# Substitutions in an antibody Fv against a bacterial Ig-like domain

The target was a bacterial Ig-like domain-containing protein from Bacilli.

Target (residues written without a prefix): MTVKESSISTTGLTVIFENNSDEQGVYSEDFLLEEEVEGNWYEVPTIVDEYGFAEPGYELPPSKTEEFTVDWESLYGNLDSGNYRIIKSMANVREPGDYDDYYLAAQFTIE

Starting Fv (heavy chain H:, light chain L:, each numbered sequentially): VH: QVQLQQSGPELEKPGASVKISCKASGYTALFDRMNWVKQSHGKSLEWIGLIDLGNGLTSYNQKFRGKATLTVDKSSSTAYMDLLSLTSEDSAVYFCARSHPIWGMLEYWGSGTPVTVSS VL: DIELTQSPAIMSASPGEKVTMTCSASSSVSYLHWYQQKSGTSPKRWIYDASTLISGVPGRFSGSGSGNSYSLTISSVEAEDDATYYCQQVSSSTRTFGSGTKVEIK

This is the structural model for those sequences.
């Protein structure tokens, strides 16, 4: 997973997923943001206590590349200048009901 | 595999509050969700709500808003449910169950915590 | 809130019989799942996304449906199928369980 540099804003960005495996990938709208402070990663505080992520999965077939746009304004507001990473999960499905979860991270900077 | 250990049975009086726990062992996933489910004796399952184990965000069944409060302690991998202002209608077995963020299926279930509210 | 109505509430069947139960939603859902619960135990995942059997679920089980109408079928019941079956909907706003269908094997 990589960040589309031209998409970076204080309220969102677009990530690029690349499935280089022979398994079906599936992902959701869920994500986490972390900020790097003095060489350590810290969770970005949410501005709300309750939030419902949409739960429909998005498919990422073998050998395919997909873009996904993240808008974090309602969860995190406008990010301050800093170094960040976005974390998403991906499920690789072998058979119906048989899958493994992976965590993907991509760094970005807010100027 | 993931195992969920729930706290033991509770006996309470009307008007009291109770806090029950669900400790996860095994793999801790950043995006997994802890669900809470009520089952009254001989009756159907009722979904109470969930808490995201990574960020602590919650979603509630409207019926249980103001009745149940969900929290998580990430350092101990323990989810909590507080039941407030207990009545005899709150007497039930309460299950915790972890769900996948994509499909929302409750994949791993605790053994249940019986709560009895005496009149 | 989306309501799930399961029918029938209770049914009896003899070994070898075909059993069908239904789950109707008050509006369209994102995912519909089925659980099996035997007396005195926690529910077990059974069928996910309407029709996909969980690993280890016998092939005599099948699920179908879309939108707001779903069914679970057991092609030839066995004694071990004596249980209550629950449907569960998943949407961005809420999740709900159906009232359950209790299957009694005679």
């Amino acid at each position: 997973m990589t960040v589309k540099e031209s998409s970076i804003s204080t309220t969102g960005l677009t990530v690029i997923f690349e499935n280089n495996s022979d398994e079906q990938g599936v992902y959701s709208e869920d994500f986490l943001l972390e900020e790097e402070v003095e060489g350590n990663w810290y969770e970005v505080p949410t501005i709300v206590d309750e939030y419902g992520f949409a739960e429909p999965g998005y498919e990422l077939p073998p050998s395919k590349t997909e873009e996904f746009t993240v808008d974090w304004e309602s969860l995190y507001g406008n990010l301050d200048s800093g170094n960040y990473r976005i974390i998403k999960s991906m499920a690789n499905v072998r058979e119906p009901g048989d899958y493994d979860d992976y965590y993907l991270a991509a760094q970005f900077t807010i100027e | 595999q993931v195992q969920l250990q729930q706290s033991g049975p509770e006996l309470e009086k009307p008007g009291a509050s109770v806090k029950i726990s669900c400790k996860a062992s095994g793999y801790t996933a950043l995006f997994d969700r802890m669900n809470w489910v009520k089952q009254s004796h001989g009756k159907s399952l009722e979904w109470i709500g969930l808490i995201d184990l990574g960020n602590g965000l919650t979603s509630y069944n409207q019926k249980f808003r103001g009745k149940a409060t969900l929290t998580v302690d990430k350092s101990s991998s323990t989810a909590y449910m507080d039941l407030l202002s207990l009545t005899s209608e709150d007497s039930a077995v309460y299950f915790c169950a972890r769900s996948h963020p994509i499909w929302g299926m409750l994949e791993y279930w605790g053994s249940g915590t019986p709560v009895t509210v005496s009149s | 809130d989306i309501e799930l109505t399961q029918s029938p509430a209770i049914m009896s069947a003899s070994p070898g019989e075909k059993v069908t139960m239904t789950c109707s939603a008050s509006s369209s859902v994102s995912y519909l799942h089925w659980y099996q619960q035997k007396s005195g135990t926690s529910p077990k995942r059974w069928i996910y996304d309407a029709s996909t059997l969980i690993s280890g679920v016998p092939g005599r089980f099948s699920g179908s449906g879309s939108g707001n109408s779903y069914s679970l079928t057991i092609s030839s019941v066995e004694a071990e199928d004596d249980a209550t079956y629950y449907c569960q909907q998943v949407s961005s706003s809420t999740r709900t369980f159906g009232s359950g269908t209790k299957v009694e094997i005679k």

All structures and binding outcomes here were computed predictions, not laboratory measurements.

## Step 1

H:p.Phe31Trp gave a far poorer predicted binder than the starting design, which remained the current lead. In CDR-H1, H:Phe31 had nestled against target Asp30, Phe31, Leu32, Ile87, Lys88, Ser89 and Tyr103. The variant could not be placed reliably, perhaps because tryptophan's double ring was too large for this site.

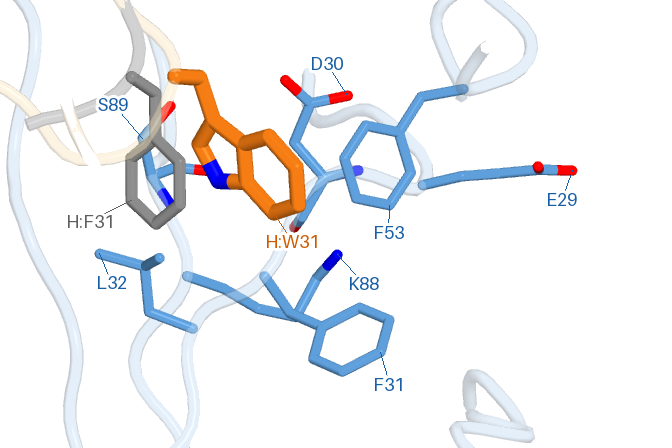
H:p.Phe31Trp is overlaid on the earlier pose near target Asp30, Leu32 and Lys88, with the old side chain gray, the new one orange and target residues blue. Throughout, dashed lines are the polar contacts of just the one model drawn; the text counts only contacts that most of the models share.

## Step 2

H:p.Phe31Tyr was inferior by the score and was discarded. Adding just a hydroxyl also left the binding position uncertain. Together, the two substitutions suggested a snug site suited to a plain, nonpolar ring.

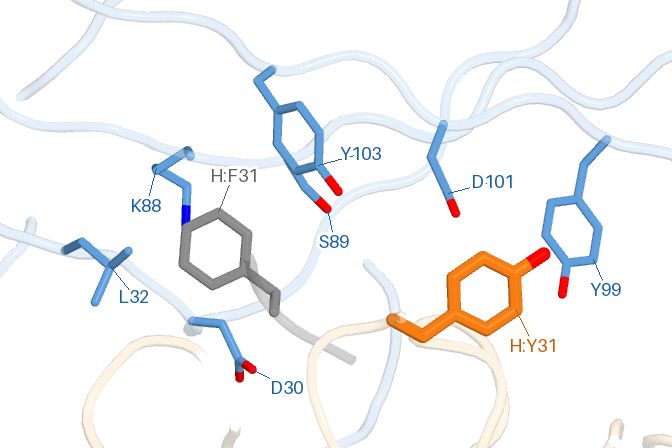
H:p.Phe31Tyr is overlaid on the earlier pose near target Leu32, Ser89 and Tyr103.

## Step 3

H:p.Asn55Tyr left the score essentially unchanged and was not kept. This CDR-H2 residue rested on target Leu32 as either asparagine or tyrosine, so the larger ring found no additional partner.

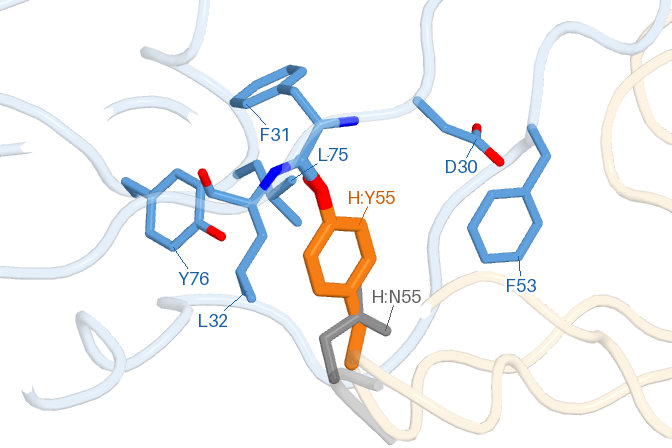
H:p.Asn55Tyr is shown with target Asp30, Leu32 and Tyr76.

## Step 4

The predicted effect of H:p.Leu30Trp + L:p.Tyr31Val was negative, and the current lead stood. H:Leu30 had lain against target Leu32, Ile87 and Tyr103. In CDR-L1, L:Tyr31 had touched Pro56 and hydrogen-bonded to the Gly57 backbone. No dependable pose emerged. Tryptophan may have crowded the first site, or the small, nonpolar valine may have left the second unsatisfied.

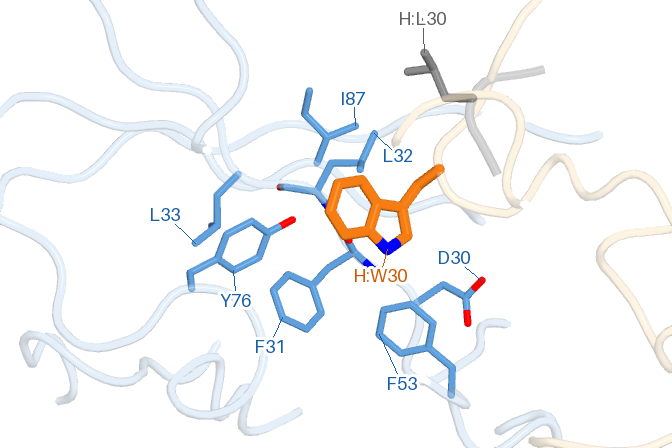
H:p.Leu30Trp is overlaid on the earlier pose near target Leu32 and Ile87.

## Step 5

H:p.Leu57Arg made a poorer predicted binder and was dropped. The CDR-H2 leucine had leaned on a target loop at Thr46, Val48, Asp49, Glu50 and Tyr51. Despite the two acids there, the arginine variant had no trustworthy pose, suggesting that compact hydrophobic packing mattered more than complementary charge.

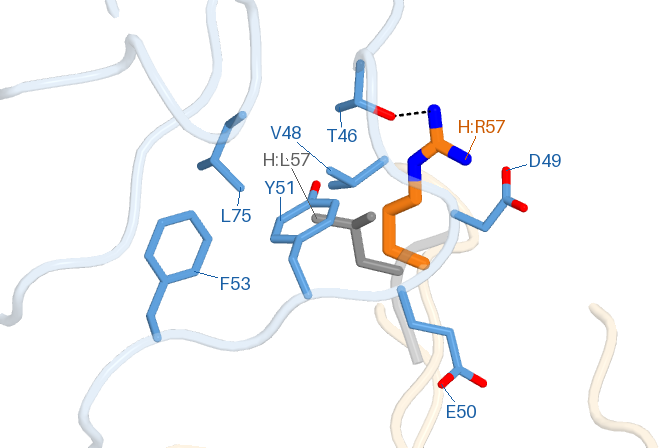
H:p.Leu57Arg is shown with target Val48, Asp49, Glu50 and Tyr51.

## Step 6

By the score, H:p.Leu57Ser + H:p.Thr58Lys was inferior to the current lead, which was retained. Serine removed most of the leucine's packing surface, while lysine replaced a residue whose backbone had hydrogen-bonded to those of target Asp49 and Tyr51. With the variant's placement unresolved, either could have been responsible.

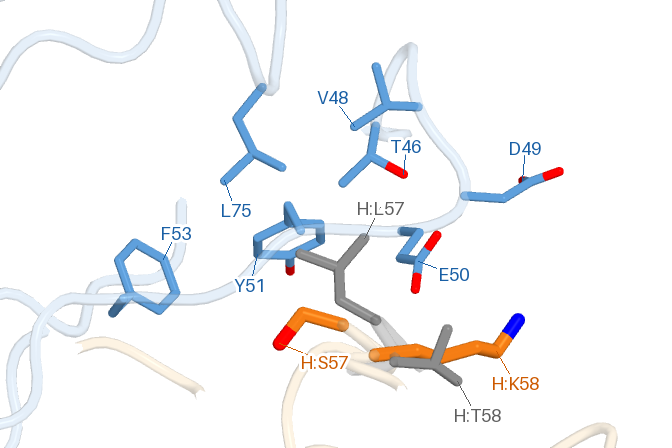
H:p.Leu57Ser + H:p.Thr58Lys is shown with target Asp49, Glu50 and Tyr51.

## Step 7

H:p.Gly56Leu + L:p.Tyr31Phe + L:p.Ser91Ala had a negative predicted effect and was set aside. H:Gly56 had only grazed target Asp49, as L:Ser91 had Glu55. Phenylalanine lacked the hydroxyl with which L:Tyr31 could bond to Gly57, and replacing glycine may have strained CDR-H2. The model gave no reliable pose against which to check either idea.

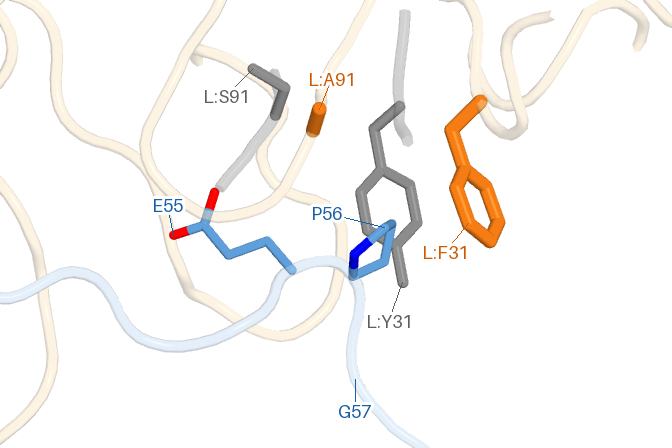
L:p.Tyr31Phe + L:p.Ser91Ala is shown with target Glu55, Pro56 and Gly57.

## Step 8

H:p.Gly54Val + H:p.Thr58Ala + L:p.Val90Thr was a poorer predicted binder, leaving the current lead in place. H:Gly54 had brushed target Glu43, H:Thr58 had paired with the Asp49 and Tyr51 backbone, and L:Val90 in CDR-L3 had contacted Glu55. The new pose was uncertain, so no single cause could be identified.

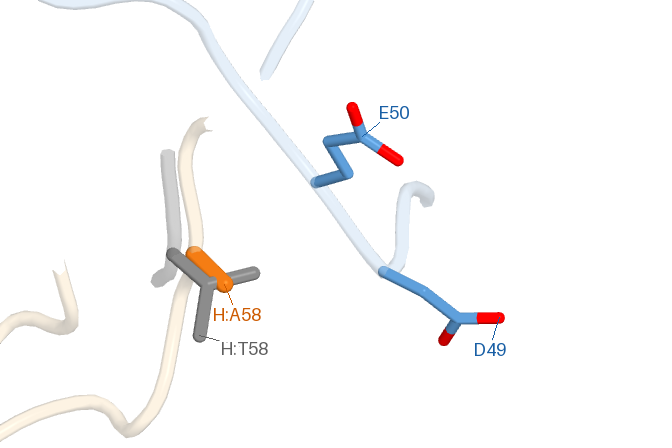
H:p.Thr58Ala is shown with target Asp49 and Glu50.

## Step 9

H:p.Gly54Asn + H:p.Ile102Trp was far superior by the score and became the current lead. In CDR-H3, H:Ile102 had covered target Val26, Tyr27 and Ser28. Tryptophan kept Val26, reached Ala91 and Val93, and formed a backbone hydrogen bond with Gly57. Nearby, H:Pro101 gained Ser28 and H:Trp103 gained Glu95, although H:Phe31 lost Ile87 and Tyr103.

H:Asn54 made no lasting contact. A broad ring covering hydrophobic surface was therefore the likelier explanation, but neither substitution was tested alone.

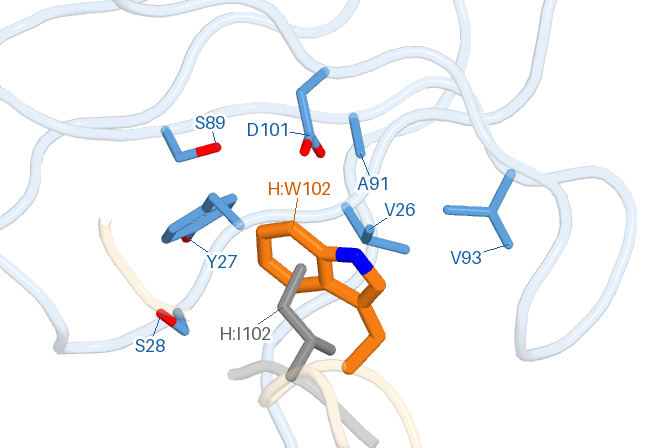
H:p.Ile102Trp is shown with target Val26, Ala91 and Val93.

## Step 10

The predicted effect of H:p.Asn55Arg was positive, and it joined the current lead. By this stage H:Asn55 had no consistent partner. Arginine formed a salt bridge with target Asp30, hydrogen-bonded to the backbone of target Phe31 and lay along Leu32. Its long stem and charged tip apparently suited an acid beside a hydrophobic residue, whereas tyrosine in step 3 had offered only packing. Elsewhere, H:Trp102 exchanged its Gly57 hydrogen bond for one to Tyr99.

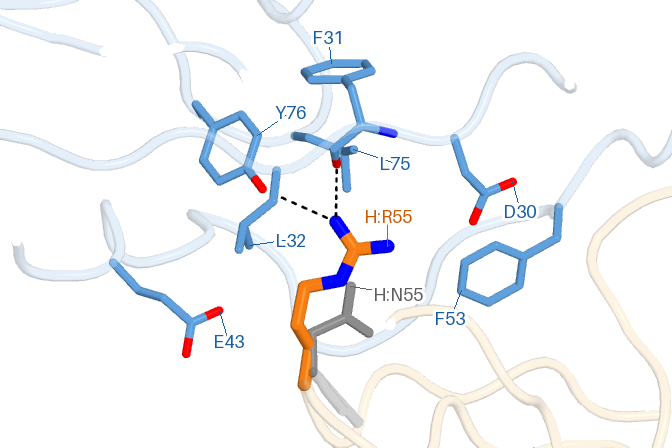
H:p.Asn55Arg is shown with target Asp30, Phe31 and Leu32.

## Step 11

H:p.Arg55Tyr + H:p.Thr58Ala produced a much poorer predicted binder and was rejected. Tyrosine kept the contacts with target Phe31 and Leu32 and added Thr46, Phe53 and Tyr76, but gave up the Asp30 salt bridge. H:Ala58 retained the backbone pairing with Tyr51 and lost that with Asp49. Two CDR-H3 hydrogen bonds, to Tyr99 and Glu55, also disappeared. The new contacts seemingly could not offset these losses, though each substitution's share was unclear.

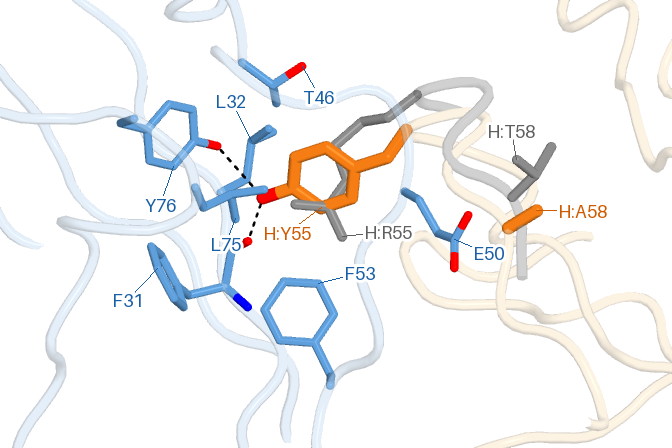
H:p.Arg55Tyr + H:p.Thr58Ala is shown with target Phe31, Leu32, Phe53 and Tyr76.

## Step 12

H:p.Leu57Lys + L:p.Ile54Lys + L:p.Ser93Met proved far inferior by the score and went no further. H:Leu57 had contacted target Thr46, Asp49 and Phe53, L:Ile54 had met Glu95 and Pro96, and L:Ser93 had sat against Gly52 and Phe53. The variant had no credible pose. Replacing hydrophobic packing with charge may have hurt, as in step 5, but none of these substitutions was isolated.

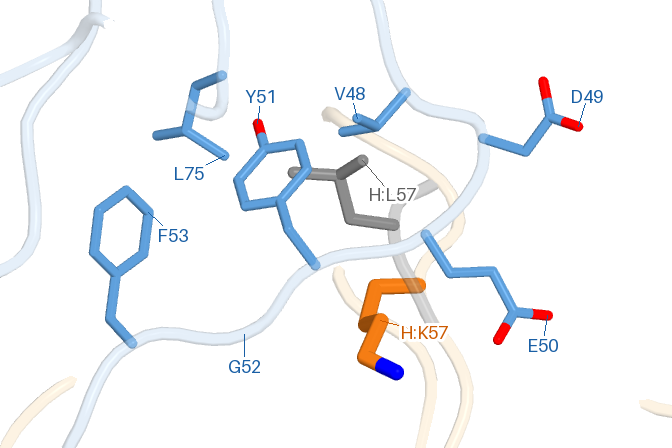
H:p.Leu57Lys is shown with target Asp49, Glu50 and Phe53.

## Step 13

The predicted effect of H:p.Trp103Tyr was neutral, so tryptophan stayed. Tyrosine preserved the backbone hydrogen bond to target Glu55 and the packing on Gly57, but no longer reached Val26, Val93 or Pro96. H:Trp102 also lost its bond to Tyr99. The preserved contacts may have been the ones that mattered most here.

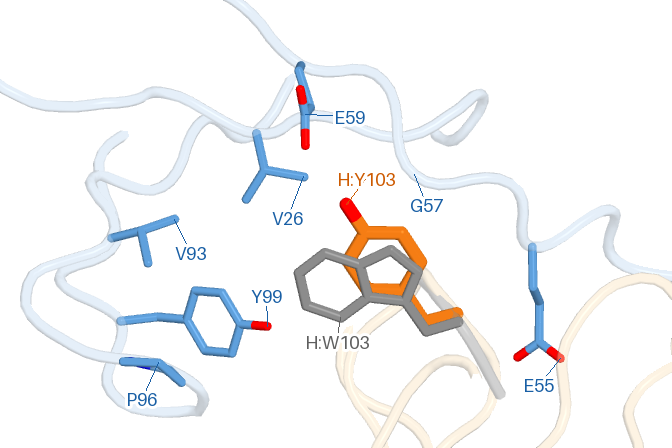
H:p.Trp103Tyr is shown with target Val26, Glu55, Gly57 and Val93.

## Step 14

H:p.Ala29Ser was about level with the current lead by the score and was not adopted. The CDR-H1 alanine had skimmed target Asp101 and Tyr103, whereas serine hydrogen-bonded to Asp101. H:Tyr27 and H:Asn54 also gained hydrogen bonds, but H:His100 and H:Trp102 each lost one, so the changes may have cancelled out.

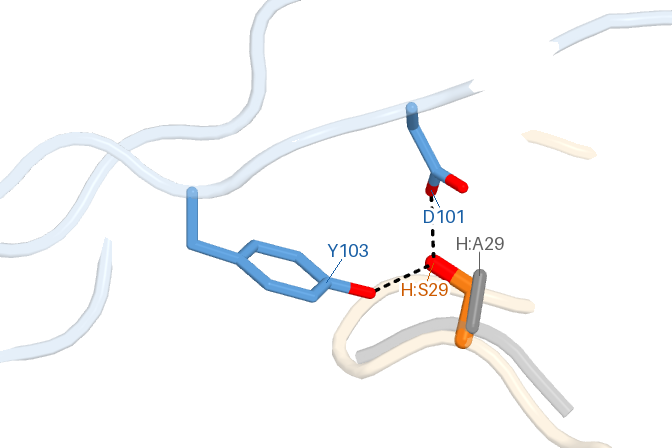
H:p.Ala29Ser is shown with target Asp101 and Tyr103.

## Step 15

H:p.Ala29Ser + L:p.Tyr48Lys + L:p.Arg95Tyr gave a better predicted binder and became the current lead. The direct contacts did not explain this. H:Ser29 made only glancing contacts, the framework substitution at L:48 traded packing on target Glu95 and Pro96 for a light touch on Tyr99, and L:Tyr95 lacked the arginine's salt bridge to Glu55.

H:Phe31 did regain Ile87 and Tyr103, hinting at a resettled interface. Since serine alone had been neutral, the light-chain substitutions probably contributed, separately or in combination with it.

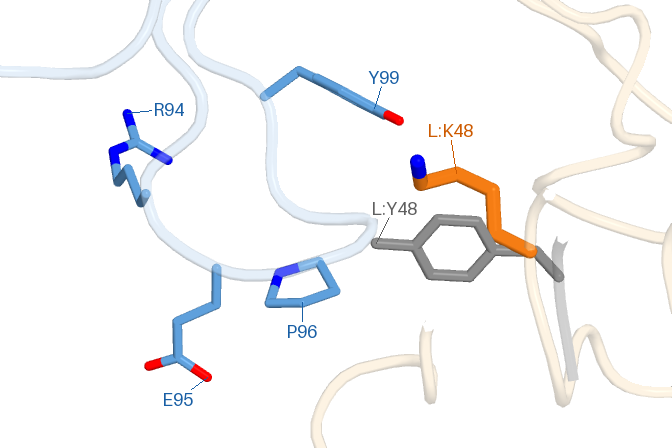
L:p.Tyr48Lys is shown with target Glu95, Pro96 and Tyr99.

## The final design

The best design carried H:p.Ala29Ser + H:p.Gly54Asn + H:p.Asn55Arg + H:p.Ile102Trp + L:p.Tyr48Lys + L:p.Arg95Tyr. It was a far better predicted binder than the start, with a confidently modelled interface.

Final sequence: VH: QVQLQQSGPELEKPGASVKISCKASGYTSLFDRMNWVKQSHGKSLEWIGLIDLNRGLTSYNQKFRGKATLTVDKSSSTAYMDLLSLTSEDSAVYFCARSHPWWGMLEYWGSGTPVTVSS VL: DIELTQSPAIMSASPGEKVTMTCSASSSVSYLHWYQQKSGTSPKRWIKDASTLISGVPGRFSGSGSGNSYSLTISSVEAEDDATYYCQQVSSSTYTFGSGTKVEIK

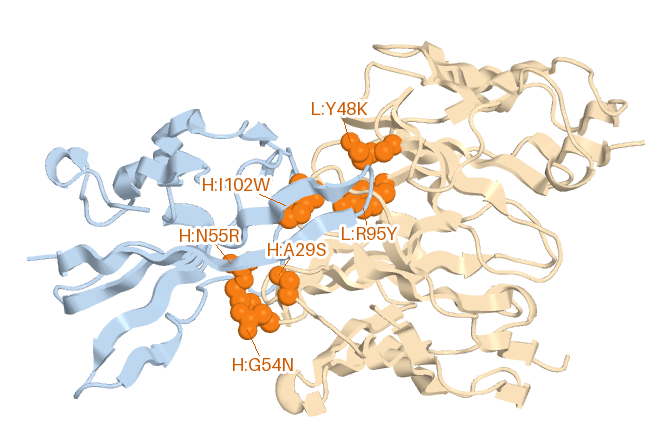
The final complex shows the target in pale blue and the binder in pale orange, with side chains that differ from the start as orange spheres.

## What the predictions favored

The predictions favored hydrophobic heavy-chain anchors: leucine at H:30 and phenylalanine at H:31 around target Leu32 and Tyr103, leucine at H:57 against the Thr46 to Phe53 loop, and tryptophan at H:102 over Val26 and Ala91. H:103 accepted either tryptophan or tyrosine.

Positive charge was favored where it met an acid directly, most clearly with H:Arg55 at target Asp30. In the final model H:Arg33 paired with Asp30 and Glu55, H:Arg65 with Glu50, and H:Lys74 with Glu43. The backbone pairing of H:Thr58 and the hydrogen bond from L:Tyr31 to Gly57 also appeared worth preserving, although both positions were changed only in combinations.

The predictions argued against enlarging H:Phe31, putting a charged or small polar residue at H:57, and assuming that extra contacts alone would strengthen binding.